# Side-chain swaps in a minibinder against a Flavobacteriales four-helix bundle protein

The target is a four-helix bundle protein from Flavobacteriales, possibly one domain of a larger chain. The site is a mostly helical surface with adjoining loops, where hydrophobic and charged side chains mix. The binder has 82 residues.

Target sequence: MLLQIVFQKNEEFGLKSQIKRCTVSVASNIAEGSSRSSNNDFNRFLEISLGSLYELQTQIIISGNRNYLEISKTEKIENKIIELQRMISGFQKNLIL

Starting binder: MTREEFIAAGRAKFREQGEMFADDDDDDEEYEEWMKAADKLFDAFAENPDDDPDSKRDQAGIPHLIVIFVVLYKILKDVFSD

The predicted pose of the binder on its target:
């Protein structure tokens, strides 16, 4: 049905828009933390960034399950998200030592 | 490449990458937020040189955080490109 096709395109657009906002939120919280004089404050912002990365991962999985993204793209993107999670966690460890 | 040249090149690269966010309209809130975040991170890097052995932020790898922005851009490129 034509209405079903329009609904699916609106859902795809909305999900990709959420992915963009979530990705910018990761960057924004890292940047905010870097401006703080306290390393404890910086670390709290990095925790928020990690939360946004887990949200992003969920949105990518949903996009793959709904065929808004090819499976091979979904796997590639998930690997990058896991790498980012490791990079942020590693920075947190070095920051508090 | 000098530290100042690296910073200038990095800002220019992130400005180029930010144009991806602006494709849909002229006042894209995400484009402005991305650029503000990138500028703030490079400002922090410029104020904390990596040759300061007592700086925990240089030892923790603020330049490493710049790489995170590059990877975030690549994720968006993969999502919005065919």
């Amino acid at each position: 049905m034509l209405l079903q096709i329009v609904f699916q395109k609106n859902e795809e657009f909305g999900l990709k828009s959420q992915i963009k906002r979530c990705t910018v939120s990761v960057a924004s919280n890292i940047a905010e933390g870097s401006s703080r004089s306290s390393n404890n404050d910086f670390n709290r912002f990095l925790e928020i960034s990690l939360g946004s990365l887990y949200e992003l991962q969920t949105q990518i999985i949903i996009s793959g399950n709904r065929n808004y993204l090819e499976i091979s793209k979904t796997e590639k993107i998930e690997n990058k998200i896991i790498e980012l999670q490791r990079m942020i966690s590693g920075f947190q460890k070095n920051l508090i030592l | 490449m000098t530290r100042e040249e690296f910073i200038a090149a990095g800002r220019a690269k992130f400005r180029e990458q930010g144009e991806m966010f602006a494709d849909d309209d002229d006042d894209d809130e995400e484009y402005e937020e991305w650029m503000k975040a990138a500028d703030k991170l490079f400002d922090a890097f410029a104020e904390n040189p990596d040759d300061d052995p007592d700086s925990k932020r240089d030892q923790a790898g603020i330049p490493h955080l710049i790489v995170i922005f590059v990877v975030l851009y690549k994720i968006l490129k993969d999502v919005f490109s065919d």

Nothing here is measured in a laboratory: every structure and outcome is a computed prediction. Each trial is compared with the parent sequence, the best design up to that point. Swaps always refer to binder residues.

## Trial 1: Arg57→Ala + Leu76→Gln

This pair is likely a major setback, with no reliable bound arrangement. In the parent, Arg57 of helix 3 hydrogen-bonds to target Asn39 and the backbone of Arg36 and Ser38, while resting on Phe42. Leu76 of helix 4 lies against target Lys20 and Thr23. Alanine cannot supply those bonds, and glutamine makes a hydrophobic contact polar; either could be responsible.

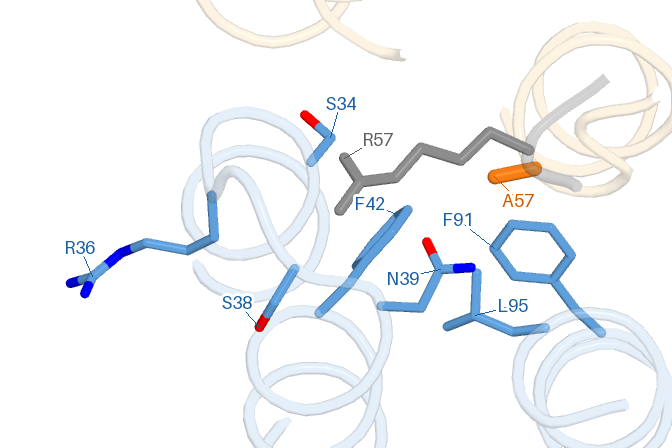
Arg57→Ala near target Arg36, Ser38, Asn39 and Phe42, with the old side chain gray, the new one orange and target residues blue. In every panel, a dashed line is a polar contact in that particular model; the discussion ignores those that don't recur across predictions.

## Trial 2: Phe21→Trp + Glu33→Tyr + Lys56→Gln

These swaps produce much weaker predicted binding. Phe21 of helix 1 touches target Lys20, but the bulkier tryptophan finds no lasting contact. In helix 2, Tyr33 keeps target Val24 but loses glutamate's hydrogen bond to Ser28. Gln56 gives up a faint contact with target Leu97.

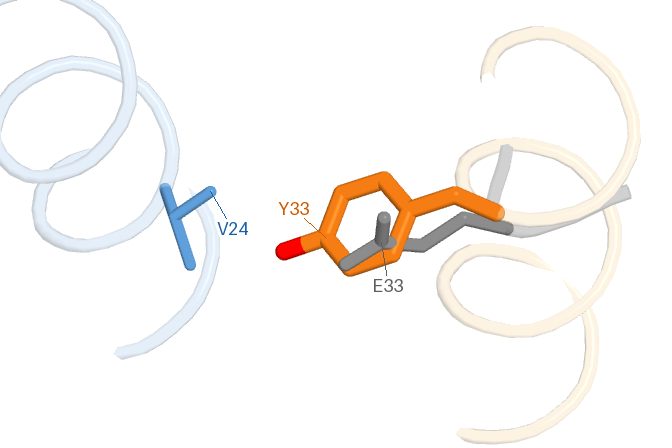
Glu33→Tyr beside target Val24, with the old binder superposed on the new pose.

## Trial 3: Glu30→Leu + Glu33→Phe

The resulting binder is expected to grip the target less firmly than the parent. Leu30 loses the salt bridge to target Arg21 and only grazes Lys20. Phe33 meets target Lys20 and Val24 but cannot hydrogen-bond to Ser28. Binder Lys40 also loses its salt bridge to target Glu32. Hydrophobic bulk seems a poor substitute for these polar contacts.

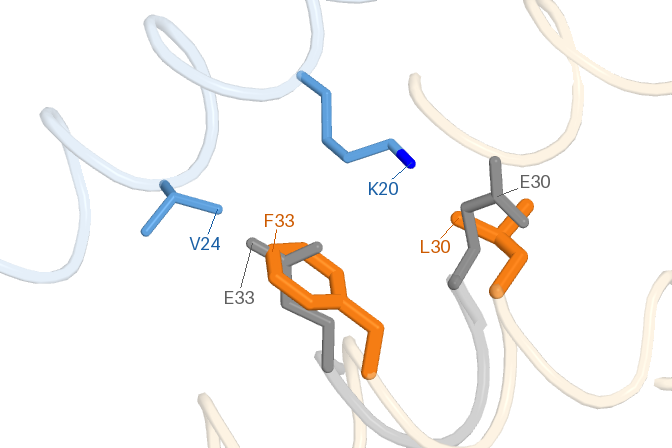
Glu30→Leu and Glu33→Phe near target Lys20 and Val24, with the old binder superposed on the new pose.

## Trial 4: Glu30→Asn + Lys56→Arg + Asp78→Glu

The prediction here is enhanced binding, and all three swaps enter the parent sequence. Arg56 lies against target Leu97 and hydrogen-bonds to its backbone, where lysine hardly reached. Glu78 retains contact with target Ile77 and a backbone hydrogen bond to Lys73, trading the Lys80 salt bridge for packing against Lys73. Asn30 keeps only target Val24, so the Arg21 salt bridge appears dispensable. No swap can be credited alone.

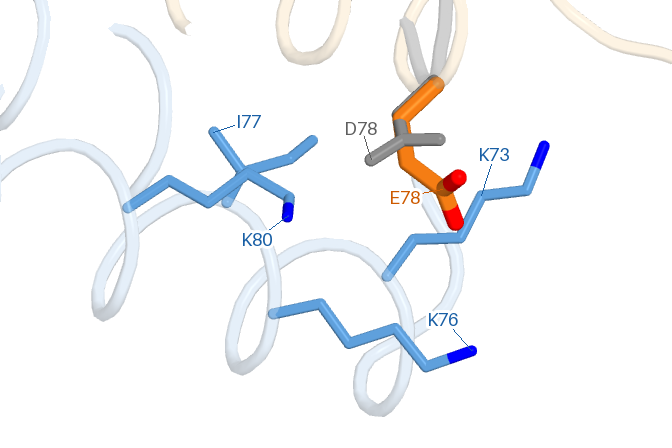
Asp78→Glu among target Lys73, Lys76, Ile77 and Lys80.

## Trial 5: Glu29→Phe + Leu65→Phe + Asp82→Gly

The modelled complex holds far less tightly than the parent's. Phe65 in helix 4 meets the same target residues as leucine (Ile30, Phe42 and Phe91), while Phe29 merely brushes Val24. Gly82 removes the terminal salt bridge to target Lys73, and binder Phe21 and Asp27 leave target Lys20. The larger ring at 65 may shift the binder.

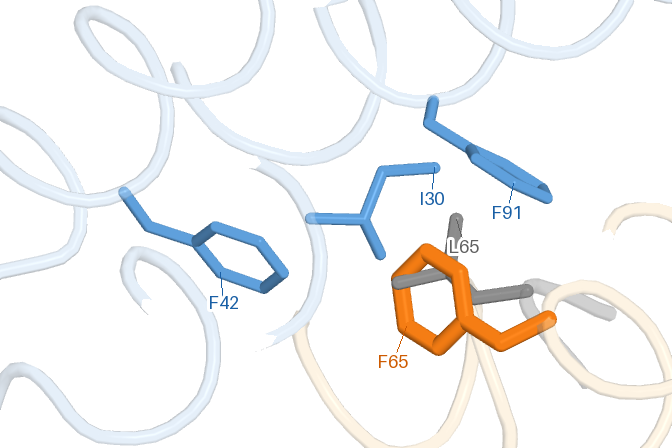
Leu65→Phe beside target Ile30, Phe42 and Phe91.

## Trial 6: Arg57→Glu + Glu78→Arg + Val79→Ala

Predicted engagement wanes sharply, leaving no dependable pose. Glutamate cannot donate Arg57's hydrogen bonds to the target backbone. Arg78 puts positive charge beside target Lys73, and Ala79 shortens a side chain that touched target Lys16, Ile19 and Leu69. All three are plausible liabilities.

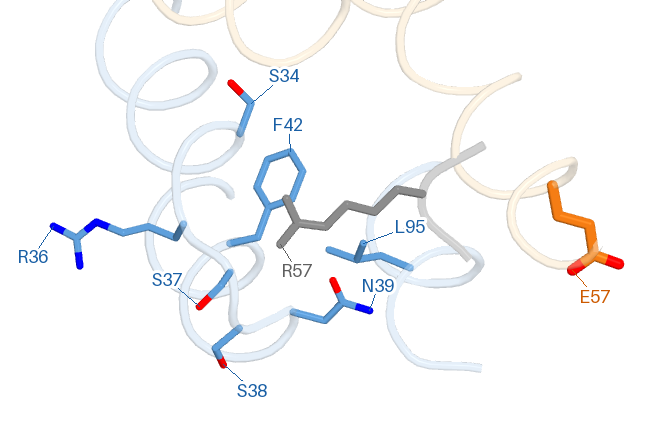
Arg57→Glu near target Ser34, Arg36, Asn39 and Phe42, with the variant superposed on the earlier design's pose.

## Trial 7: Leu65→Lys + Leu72→Ala

This pair is likely a severe setback, and no convincing complex emerges. Lys65 brings charge to the hydrophobic patch of target Ile30, Phe42 and Phe91. Ala72 removes most of a helix 4 side chain spanning target Thr23, Val26, Ala27 and Leu84. Both probably undermine the nonpolar center of the interface.

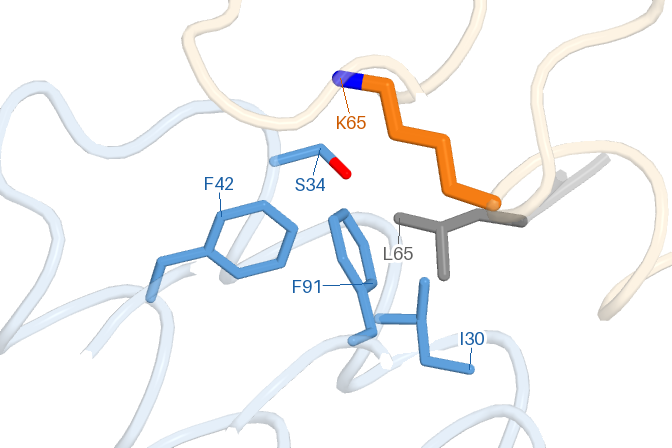
Leu65→Lys beside target Ile30, Ser34, Phe42 and Phe91.

## Trial 8: Asp26→Leu + Arg57→Leu + Leu76→Asn

The computed result is much weaker binding, without a well-defined pose. Loop residue Asp26 has no stable target contact to lose. Leu57 offers bulk but none of arginine's side-chain hydrogen bonds, and Asn76 puts a short polar group where leucine covered target Ile19, Lys20 and Thr23.

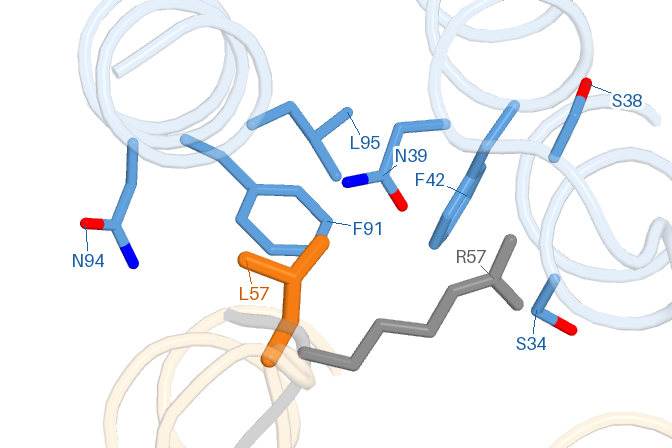
Arg57→Leu near target Ser34, Ser38, Asn39 and Phe42.

## Trial 9: Leu41→Phe + Asn48→Arg + Pro49→Ala

These helix 2 swaps yield a binder predicted to grip more firmly, and it becomes the parent sequence. Phe41 settles against target Ile30, Ala31 and Ser34, which leucine only skimmed. Arg48 just reaches target Ser34, and Ala49 stays clear of the interface. Better filling by the ring is a reasonable explanation, though it is not tested alone.

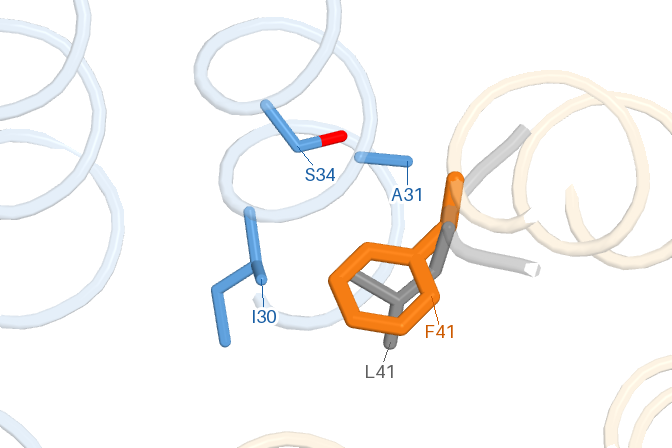
Leu41→Phe beside target Ile30, Ala31 and Ser34.

## Trial 10: Phe41→Met + Arg56→His + Phe80→Leu

The prediction is greatly reduced binding. Flexible Met41 keeps only target Ala31, consistent with a preference for the ring. His56 touches target Asn94 in place of arginine's light contacts around Leu95 to Leu97. Leu80, in helix 4, retains target Lys20 but loses Lys16.

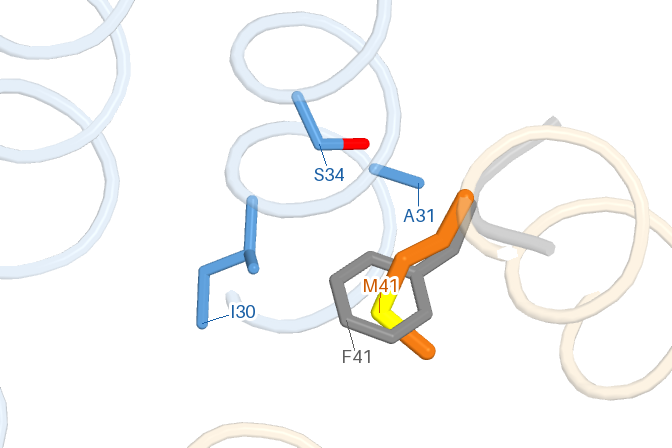
Phe41→Met beside target Ile30, Ala31 and Ser34.

## Trial 11: Trp34→Phe + Val71→Ile

This variant is modelled to bind far less tightly than the parent. In helix 2, the smaller Phe34 keeps target Ala27 but loses Val24, and binder Phe21 and Asn30 also leave Val24. Ile71 in helix 4 preserves valine's contacts with target Lys80 and Leu84. The lost packing points tentatively to position 34.

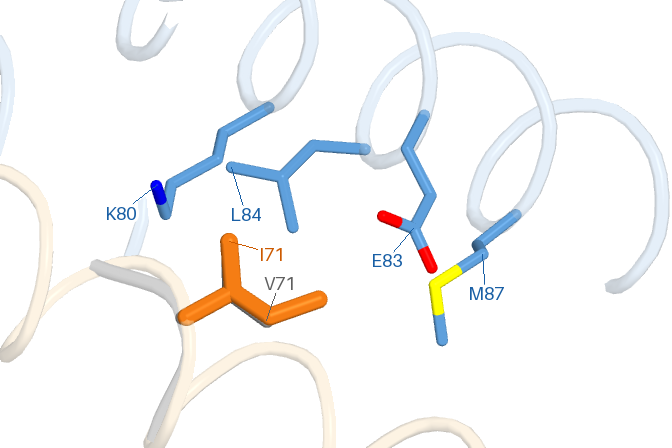
Val71→Ile near target Lys80, Glu83, Leu84 and Met87.

## Trial 12: Phe45→Leu + Val71→Ile

Predicted engagement intensifies, and both swaps are carried forward. Ile71, one carbon larger than valine, adds target Glu83 to Lys80 and Leu84. Neither residue at 45 in helix 2 holds a target contact, so any effect there is presumably indirect. Since Ile71 features in both trials, Trp34→Phe is the likelier cause of the preceding loss.

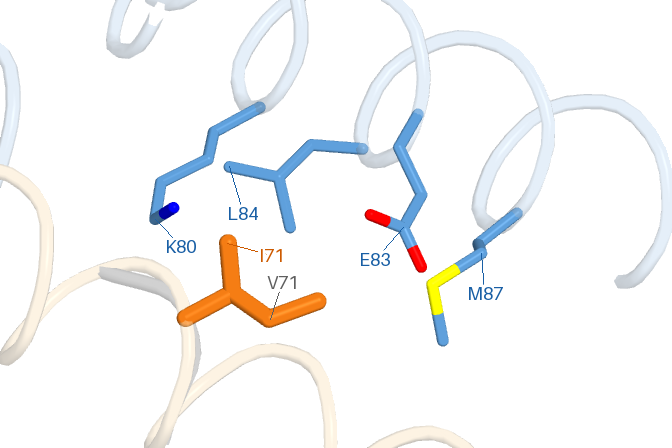
Val71→Ile near target Lys80, Glu83, Leu84 and Met87.

## Trial 13: Phe21→Glu + Arg48→Leu

This pair is likely a large setback. Glu21 abandons the ring's contacts with target Lys20 and Val24, and binder Asp27 loses its salt bridge to Lys20. Leu48 only brushes target Ser34, where arginine had no lasting contact. As with tryptophan, replacing Phe21 seems to unsettle this edge.

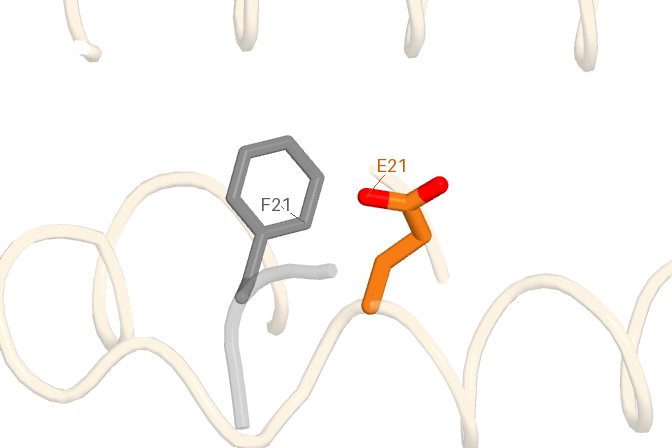
Phe21→Glu, with the old binder superposed on the new pose and no target residue near enough to draw.

## Trial 14: Lys74→Gln + Phe80→Ile + Asp82→Ser

These swaps leave predicted binding essentially unaltered, and the parent is retained. Gln74 in helix 4 gains a hydrogen bond to target Lys80, and Ser82 forms hydrogen bonds to target Lys16. Ile80, however, loses most of phenylalanine's packing against target Lys16 and Lys20. Gains and losses may cancel.

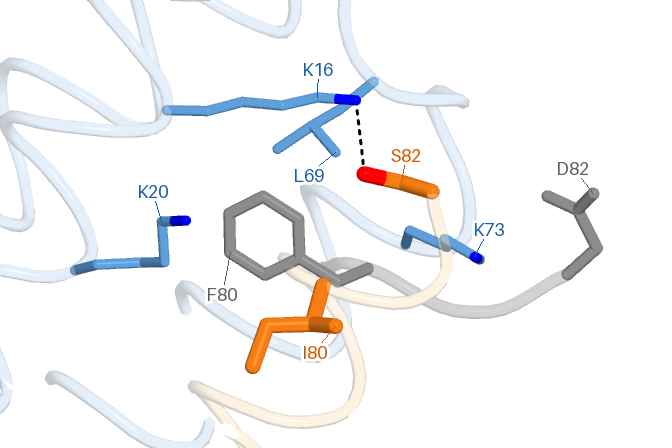
Phe80→Ile and Asp82→Ser near target Lys16, Lys20, Leu69 and Lys73, with the old binder superposed on the new pose.

## Trial 15: Phe41→Tyr + Arg57→Tyr + Leu76→Glu

This binder is expected to grip far less firmly, with no credible docked arrangement. Tyr57 cannot reproduce arginine's multiple hydrogen bonds. Tyr41 adds a hydroxyl near target Ile30 and Ala31, and Glu76 replaces hydrophobic packing with charge, apparently without rescue from neighboring target Lys20.

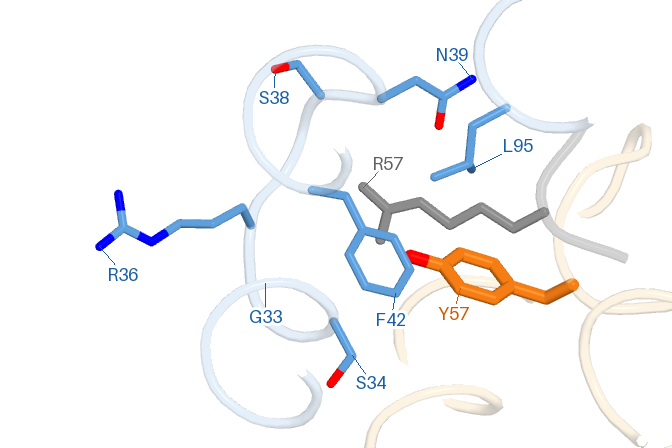
Arg57→Tyr near target Ser34, Arg36, Ser38, Asn39 and Phe42.

## Trial 16: Tyr73→Leu + Asp82→Ser

The prediction is strongly reduced binding. Neither residue at 73 in helix 4 contacts the target steadily, and Ser82, like aspartate, only grazes target Lys73. Elsewhere, binder Arg56 releases target Leu97. Direct contacts do not explain the loss. Because Ser82 is tolerated in trial 14, Tyr73 may support the binder's own fold.

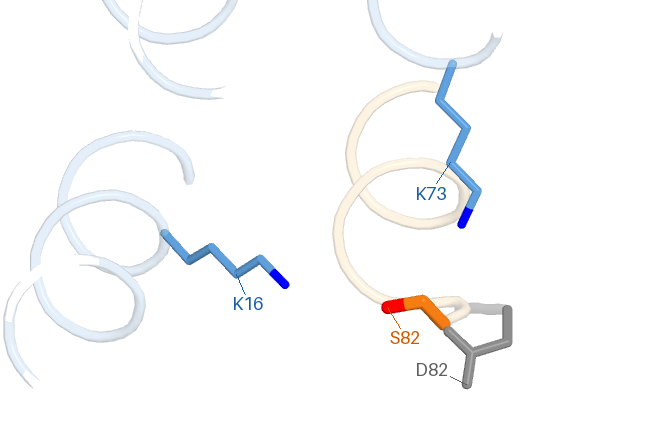
Asp82→Ser near target Lys16 and Lys73.

## The best design

The best design comes from trial 12 and carries Glu30→Asn + Leu41→Phe + Phe45→Leu + Asn48→Arg + Pro49→Ala + Lys56→Arg + Val71→Ile + Asp78→Glu. It is predicted to bind far better than the starting binder, with a confidently modelled interface.

Final sequence: MTREEFIAAGRAKFREQGEMFADDDDDDENYEEWMKAADKFFDALAERADDDPDSRRDQAGIPHLIVIFVILYKILKEVFSD

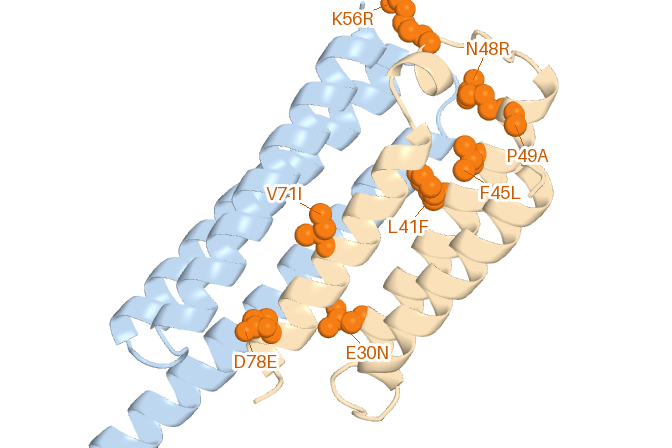
The whole final complex, with the target pale blue, the binder pale orange and side chains that differ from the start as orange spheres.

## What this target wants from a binder

The predictions favor a hydrophobic helix 4, with binder Leu65, Ile68, Phe69, Ile71, Leu72 and Leu76 covering a surface that includes target Thr23, Ala27, Ile30, Leu84, Met87 and Phe91. Beside it, they favor aromatics: Phe21 and Trp34 around target Val24, and Phe41 over target Ile30 and Ala31.

Among polar contacts, they favor Arg57 bonding to the target's Ser34–Asn39 stretch, Arg56 at its C-terminal backbone, and Glu33 at target Ser28. Every variant lacking Arg57 loses a reliable pose, although each also carries other swaps.

The predictions argue against polar or charged residues at 65 and 76, shortening Leu72, aromatics at 33, and replacing Phe21, Trp34 or the apparently structural Tyr73. Because the swaps come in groups, these single-position preferences remain inferences.